# Fitting a minibinder to the loops of MsrB

The surface this binder covered was made mostly of loops. One displayed two neighboring phenylalanines, a methionine and a valine, while a more polar stretch and a tryptophan lay nearby. It belonged to the peptide methionine sulfoxide reductase MsrB from Pseudomonadota, an enzyme that repairs oxidized methionine. All structures and binding effects here were computed, and none was measured.

Target sequence: MHTKTPTKTARSDAEWRAQLTAEQYYVTRQHGTEQAFTGPNWDQKAPGLYRCVCCRQALFRSETKFESGTGWPSFCQPVAPETVSEHKDRSFFMVRIEIRCAGCEAHLGHVFKDGPEPTGKRYCMNGTAMTFEPD

Starting binder, 71 residues with three helices: QEEEEVENTAEGYAYTLREIQRLERRAKHYKGRQRRRLLRLLRRLRRKVLRGEDLADIYREARERLKEFLP

Computed backbone of the complex, before any changes:
């Protein structure tokens, strides 16, 4: 098992717009949200790896994915704690903890404390922010 | 316990209206029934704000109802 230090990726806003689809850009660079049950991989069950759509950093393994019933892909932990960063988010009538990719600051989703063992955490992610790489 | 309290002041109502406006702009990225349901909720919340209803009650309702639209 390789332990990887997150690689920082810096690109201009124009470069991100050129690299990403409009929907990917909206979610990852403009803190957007995909509609529940419509994005990729909420129902994905195959073994594999979820990578940041922007910088390709490994973020989550399928083994930590669980069915949450929310219509967004949900994980109990990232591949390593340093691959994501946490930010308090007070928007939209709520106080939540935003999860960003540590490699490029892409918005990924939010983490909640109502998840299953072993962590008790639910990383509720936008499927549009990630790509699935089957084993 | 509630995570945030917004006071029933002119500033609190103005802030709340801006939050509603932000969600109205985001609703453009939803489609079909979810878009219609979100917009209907936002109009209901806006009416309550404009009537001067208690913001703590408005925020409680918004948090409960917005869970299906925001991850």
């Amino acid at each position: 098992m390789h332990t990887k230090t997150p690689t920082k990726t810096a690109r201009s806003d124009a470069e991100w717009r050129a690299q990403l689809t409009a929907e990917q850009y909206y979610v990852t660079r403009q803190h957007g949200t995909e509609q529940a049950f419509t994005g990729p991989n909420w129902d994905q069950k195959a073994p594999g790896l979820y990578r940041c759509v922007c910088c390709r950093q490994a973020l989550f393994r399928s083994e930590t994915k669980f069915e949450s019933g929310t219509g967004w892909p949900s994980f109990c932990q990232p591949v390593a704690p340093e691959t994501v960063s946490e930010h308090k988010d007070r928007s939209f009538f709520m106080v939540r903890i935003e999860i960003r990719c540590a490699g490029c600051e892409a918005h990924l989703g939010h983490v909640f404390k109502d998840g299953p063992e072993p962590t008790g955490k639910r990383y509720c992610m936008n499927g549009t922010a990630m790509t699935f790489e089957p084993d | 316990q509630e995570e945030e309290e917004v006071e029933n002041t002119a500033e609190g109502y103005a802030y709340t209206l801006r939050e509603i406006q932000r969600l109205e702009r985001r609703a453009k990225h939803y489609k079909g029934r979810q878009r219609r349901r979100l917009l209907r909720l936002l109009r209901r919340l806006r009416r309550k704000v404009l009537r001067g209803e208690d913001l703590a009650d408005i925020y409680r309702e918004a948090r409960e109802r917005l869970k299906e639209f925001l991850p």

In the starting model, the binder's first and third helices gathered around target F92 and F93. Its N-terminal loop reached target V95, and its C-terminal proline rested against target T33, W72 and C124. Each variant was made from the running best and ranked against it.

## The binder's C-terminal end

The first variant, L66→A in helix 3, ranked far lower than the start. Leucine had packed against target F93, and with alanine the complex could not be modelled confidently. A methyl group was probably too short to cover the aromatic ring.

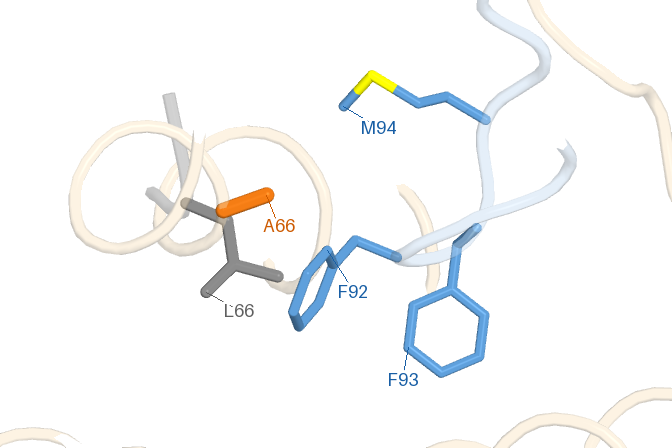
The L66→A change near target F92, F93 and M94, with the old side chain in gray, the new one in orange and target residues in blue. In every panel, a dashed line is a polar contact in that particular model; the discussion ignores those that don't recur across predictions.

F69→V, at the end of that helix, also ranked far lower. The phenylalanine had only grazed target T33 and W72, yet no reliable binding arrangement emerged without it. Such light contact did not explain so large a drop.

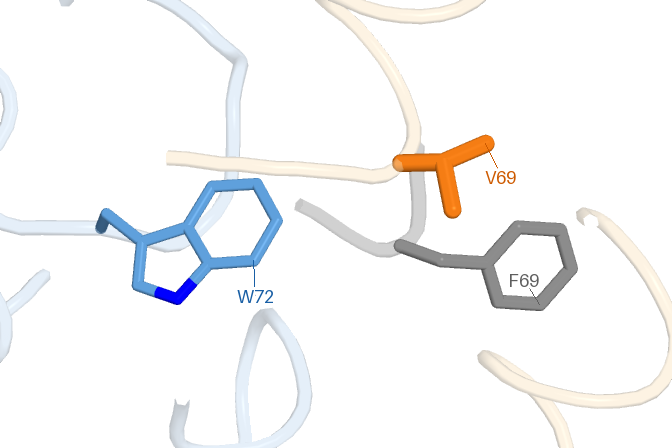
The F69→V change beside target W72.

In the C-terminal loop, L70→V ranked lower. Leucine had lain against target F92 and M94, whereas the shorter valine reached only F92. Leucine's shape may simply have fitted this nonpolar corner better.

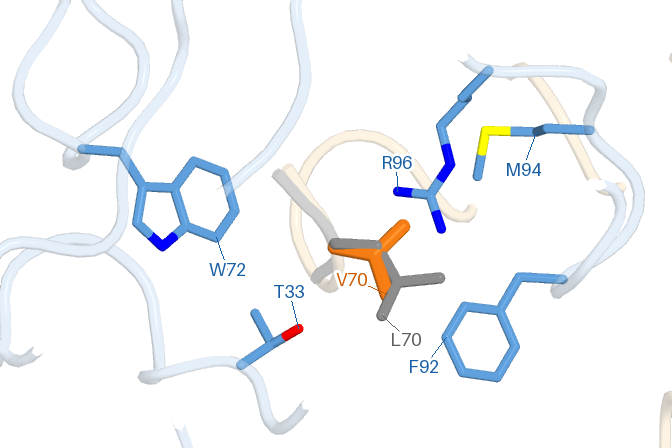
The L70→V change with target F92, M94 and R96.

Combining F69→V with L70→R gave a lower rank. Valine brushed target W72, and arginine packed on W72 instead of F92 and M94. Binder P71 moved the opposite way, leaving T33 and W72 for F92 and M94. The tail had rearranged, perhaps because a charged side chain suited leucine's old place poorly, though the drop was smaller than with F69→V alone.

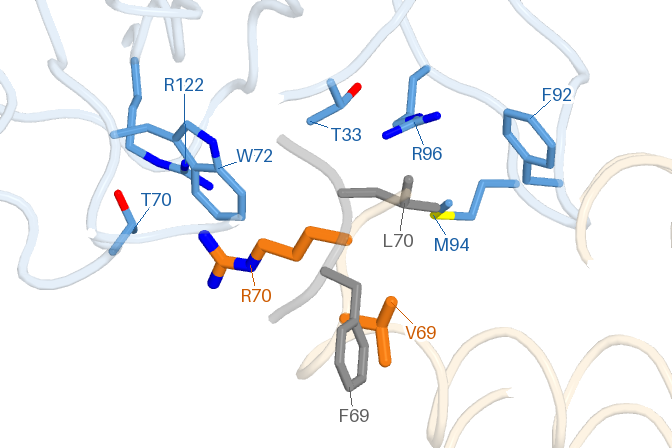
The L70→R and F69→V changes with target T33, W72, F92 and M94.

## The N-terminal loop and helix 1

E3→Q, in the N-terminal loop, ranked higher and became the running best. Glutamate had only packed against target V95. Glutamine kept that contact, reached M94 and hydrogen-bonded to the V95 backbone, while binder Q1 settled against V95 and I97. A neutral amide can donate a hydrogen bond and is easier to bury than a carboxylate, which plausibly suited this greasy stretch.

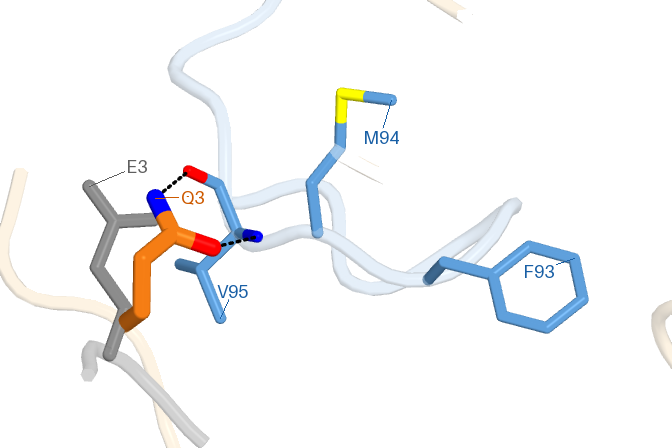
The E3→Q change beside target F93, M94 and V95.

The next variant paired I20→T in helix 1 with Y30→F in the following loop. It ranked higher, and both changes were carried forward. Threonine made much lighter contact with target F93 than isoleucine had, and phenylalanine packed on target Q35 just as tyrosine did. Binder E19 gained a hydrogen bond to the F93 backbone, and binder Q34 gained one to the backbone of target A36. The smaller threonine may have let the helix settle against the loop, but neither change was tested alone.

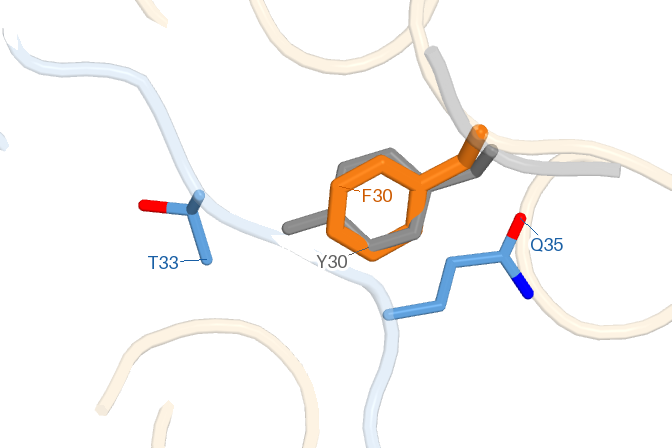
The Y30→F change beside target T33 and Q35.

## Both ends of the chain and helix 3

E4→P with P71→Y, at opposite ends of the binder, ranked far lower. Proline lay against target F93, M94 and V95 but could not replace glutamate's salt bridge to R90, and binder Q3 lost its hold. Tyrosine packed on target W72 and C124, without the hydrogen bonds that the P71 backbone had made to R96 and H110. Either end could have caused the drop.

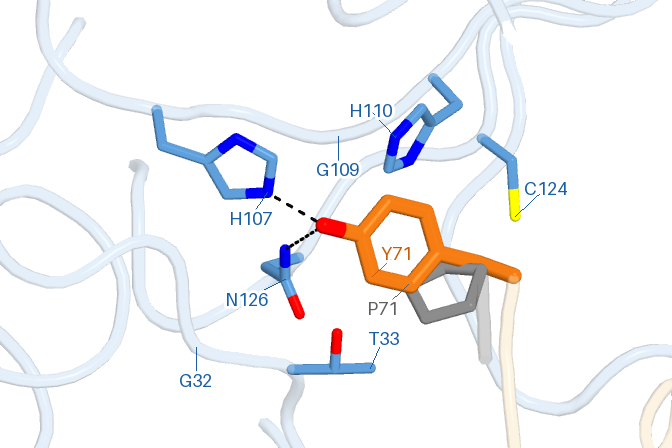
The P71→Y change among target T33, H110, C124 and N126.

The reversal Q3→E ranked far lower. Glutamine's packing on target M94 and V95 and its hydrogen bond to the V95 backbone disappeared, and glutamate found no stable partner. Binder E19 also lost its bond to the F93 backbone. This strengthened the case for a neutral amide at position 3.

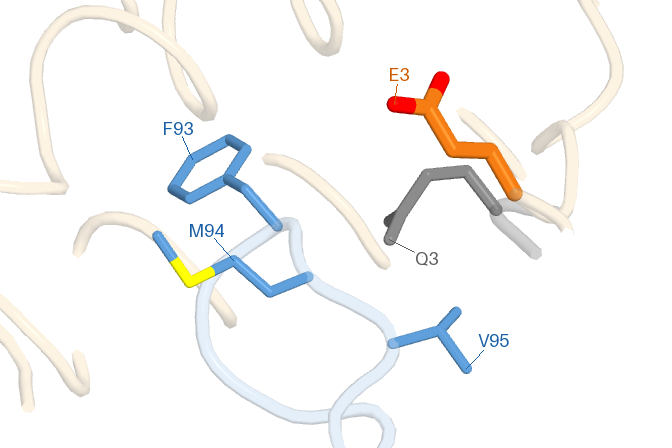
The Q3→E change beside target F93, M94 and V95.

Changing L66→M in helix 3 and L70→Y in the tail produced a far lower rank. Methionine kept leucine's contact with target F93 but not with M94, and tyrosine left F92 for T33. Helix 1 gained packing on F92, while binder Q3 came away from the target. Both leucines may have helped position the loop's hydrophobic side chains.

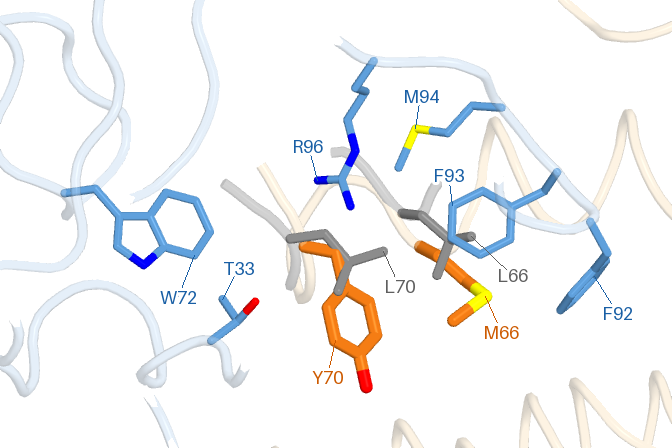
The L70→Y and L66→M changes with target T33, F92, F93 and M94.

An aromatic tail, made by L70→F and P71→Y, ranked far lower too. Phenylalanine kept target F92, added T33 and bonded to R96 through its backbone. Tyrosine packed on W72, F112 and C124 but lacked proline's backbone bonds to R96 and H110. Binder E19 and Q34 also lost their recently gained hydrogen bonds, suggesting that the bulkier tail had shifted the rest of the interface.

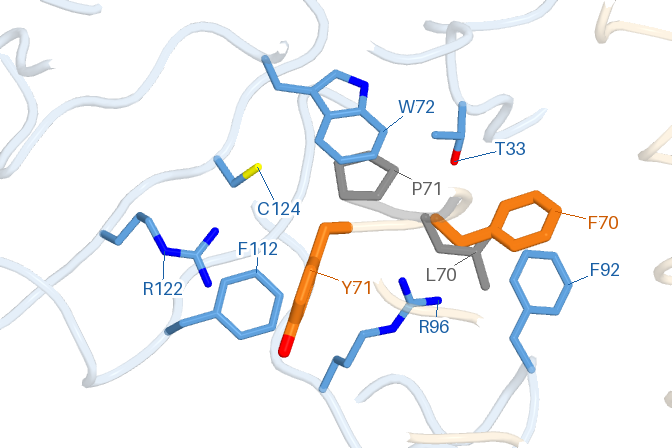
The P71→Y and L70→F changes with target W72, F92, R96, F112 and C124.

Back in the N-terminal loop, E4→D ranked lower. Aspartate kept the salt bridge to target R90 and the contact with V95, and even added a salt bridge to K88. However, it no longer packed on R90, and binder Q3 let go of M94 and V95. The shorter acid may have pulled the loop out of position to reach its partners.

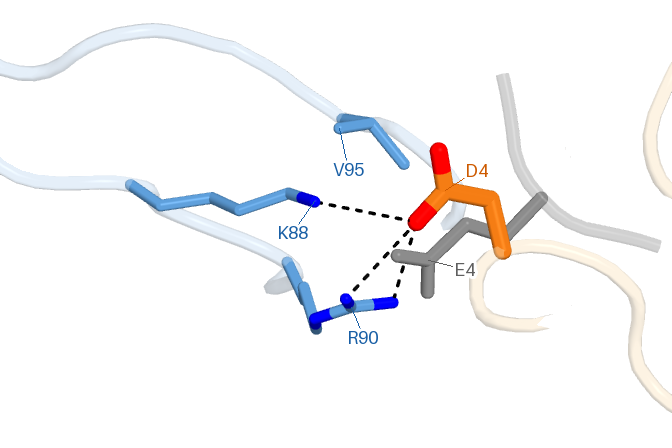
The E4→D change with target K88, R90 and V95.

R63→Y together with L66→M, both in helix 3, ranked far lower. Tyrosine still packed on target M94 but lost arginine's hydrogen bond to the F93 backbone, while methionine preserved leucine's contacts. The N-terminal loop rearranged, bonding backbone to backbone with F93 and V95 as Q3 disengaged. The missing arginine bond was a plausible cost, although L66→M had also appeared in an earlier variant that ranked far lower.

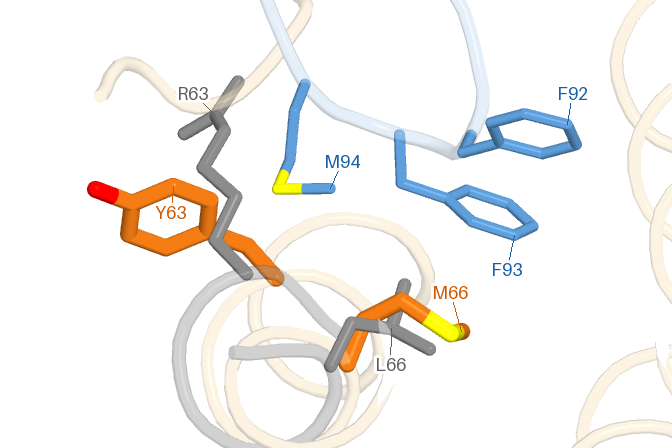
The L66→M and R63→Y changes beside target F92, F93 and M94.

A variant with E2→K and L70→V, one in each terminal loop, ranked far lower. Glutamate had just skimmed target V95, and lysine made no lasting contact. This time valine reached both F92 and M94, so a missing M94 contact could not be a general explanation for valine's results. Binder E4 lost its packing on R90, and E19 its bond to the F93 backbone. A positive charge near target K88 and R90 may have been unwelcome.

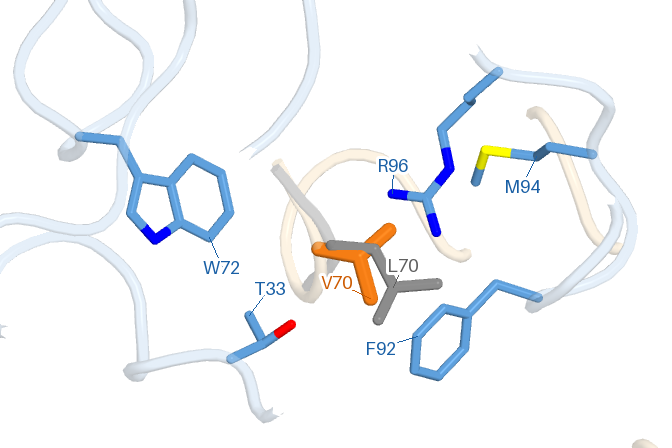
The L70→V change with target F92, M94 and R96.

## The helices around target F92 and F93

L23→A in helix 1 and A62→L in helix 3 together ranked far lower. Position 23 went from touching target F92 to touching both F92 and F93, and position 62 stayed on F93. The binder shifted, bringing its H29 and K31 into new contacts with target Y26 while its Q3 and E4 lost packing on V95. Moving bulk from one helix to the other probably reshaped the space that held the phenylalanines.

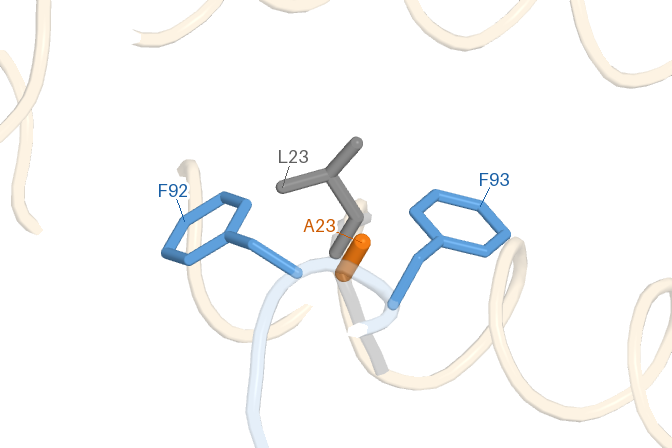
The L23→A change beside target F92 and F93, with the old binder laid onto the new pose.

With R26→Y in helix 1 and L45→F in helix 2, the design ranked lower. Arginine had hydrogen-bonded to target Y26, T33 and the H31 backbone. Tyrosine kept the packing on G32, T33 and F92 but none of those bonds, and a single hydroxyl is a poor substitute for a guanidinium's several donors. Phenylalanine also lost leucine's contact with target F93, so both changes may have contributed.

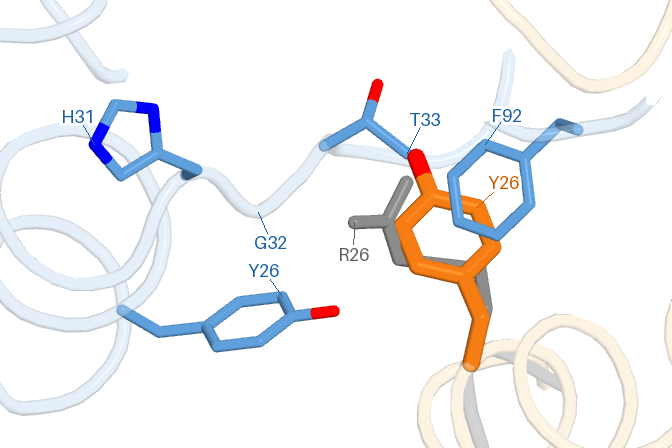
The binder's R26→Y change among target Y26, H31, G32, T33 and F92.

Two changes in helix 1, T20→L and H29→W, ranked lower. Leucine packed on target F93 more fully than threonine had, and tryptophan added target E23 to histidine's contact with Y26. Meanwhile, binder E19 and Q34 lost their bonds to the F93 and A36 backbones. The extra bulk apparently did not repay those losses.

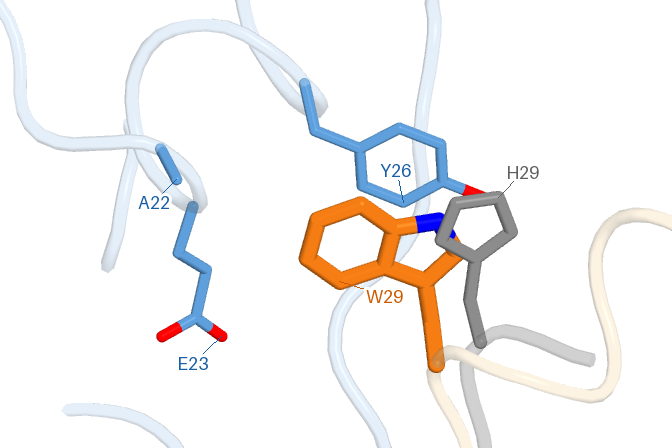
The H29→W change beside target A22, E23 and Y26.

Y15→K with T20→I, in the same helix, likewise ranked lower. Lysine gave up tyrosine's light touch on target R90, a like-charged neighbor, while isoleucine restored packing on F93. Binder E2 formed salt bridges to K88 and R90, and Q3 lost its contacts. Again a larger residue at position 20 accompanied a lower rank, though never as the only change.

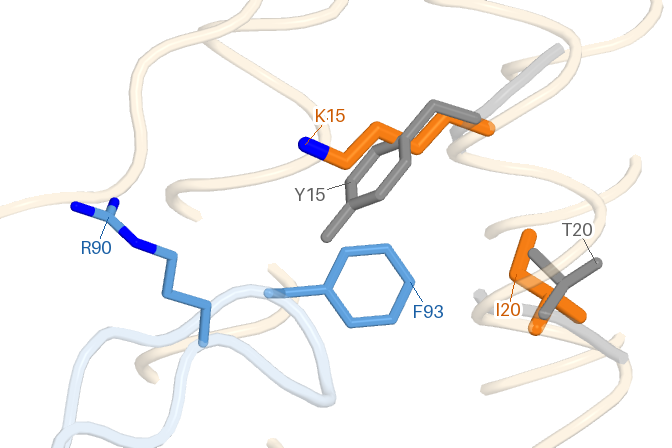
The T20→I and Y15→K changes with target R90 and F93.

## The N-terminal loop and helices 2 and 3

On its own, E4→Y in the N-terminal loop ranked lower. Tyrosine stayed off the target, abandoning glutamate's salt bridge to R90 and its packing on R90 and V95. Binder E2 took over the charge pairing, but Q3 came loose. Q3 had now disengaged with proline, aspartate and tyrosine at position 4, suggesting that glutamate's charge and length together kept the loop aligned.

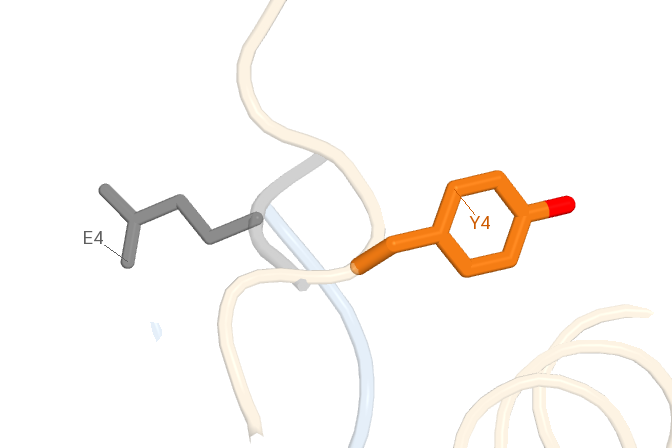
The E4→Y change, with the old binder laid onto the new pose and no target residue close enough to draw.

L42→A in helix 2 with D57→E in helix 3 ranked higher and became the running best. Neither position had steady contact with the target before or after. Binder Y15 gained a hydrogen bond to the R90 backbone and L23 packed on F93, while Q3 lost M94 and Q34 lost its bond to A36. Glutamate favors helices more than aspartate does, so an effect through the binder's own fold was possible, but the contacts offered no clear explanation.

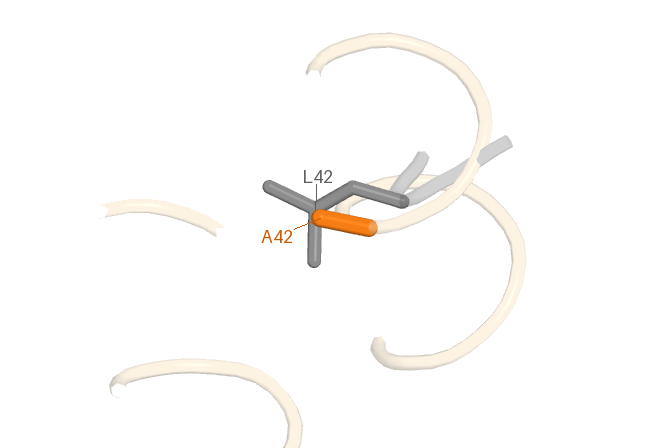
The L42→A change, with no target residue close enough to draw.

## What the MsrB surface wants

That variant was the best overall. It carried E3→Q, I20→T, Y30→F, L42→A and D57→E, ranked far higher than the start, and had a confidently predicted interface.

Final binder: QEQEEVENTAEGYAYTLRETQRLERRAKHFKGRQRRRLLRLARRLRRKVLRGEDLAEIYREARERLKEFLP

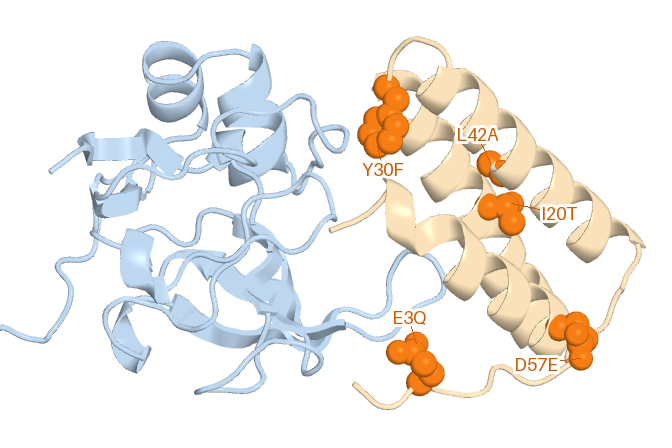
The final complex, with the target in pale blue, the binder in pale orange and side chains that differ from the start as orange spheres.

The predictions favored a fitted, largely nonpolar cradle for target F92, F93 and M94, built from binder L23, L45, Y59, A62, L66 and L70 and bordered by the small T20. They also favored polar side chains that could bond to the target's exposed backbone: neutral Q3 at V95, E19 at F92 and F93, and R63 at F93.

Around that center, the preferred models paired the long acid E4 with target R90 and used binder R26 to bond with target Y26, H31 and T33. They kept F69 and a compact terminal P71, whose backbone met target R96 and H110. Several of these preferences, including those at positions 20, 26, 63 and 71, rested on paired changes and were less certain.

The predictions disfavored an acid at position 3, smaller residues at 66, 69 and 70, and aromatic bulk at 70 and 71. Extra packing or an added salt bridge generally failed to raise the rank when it came at the expense of hydrogen bonds to the target's loop backbone.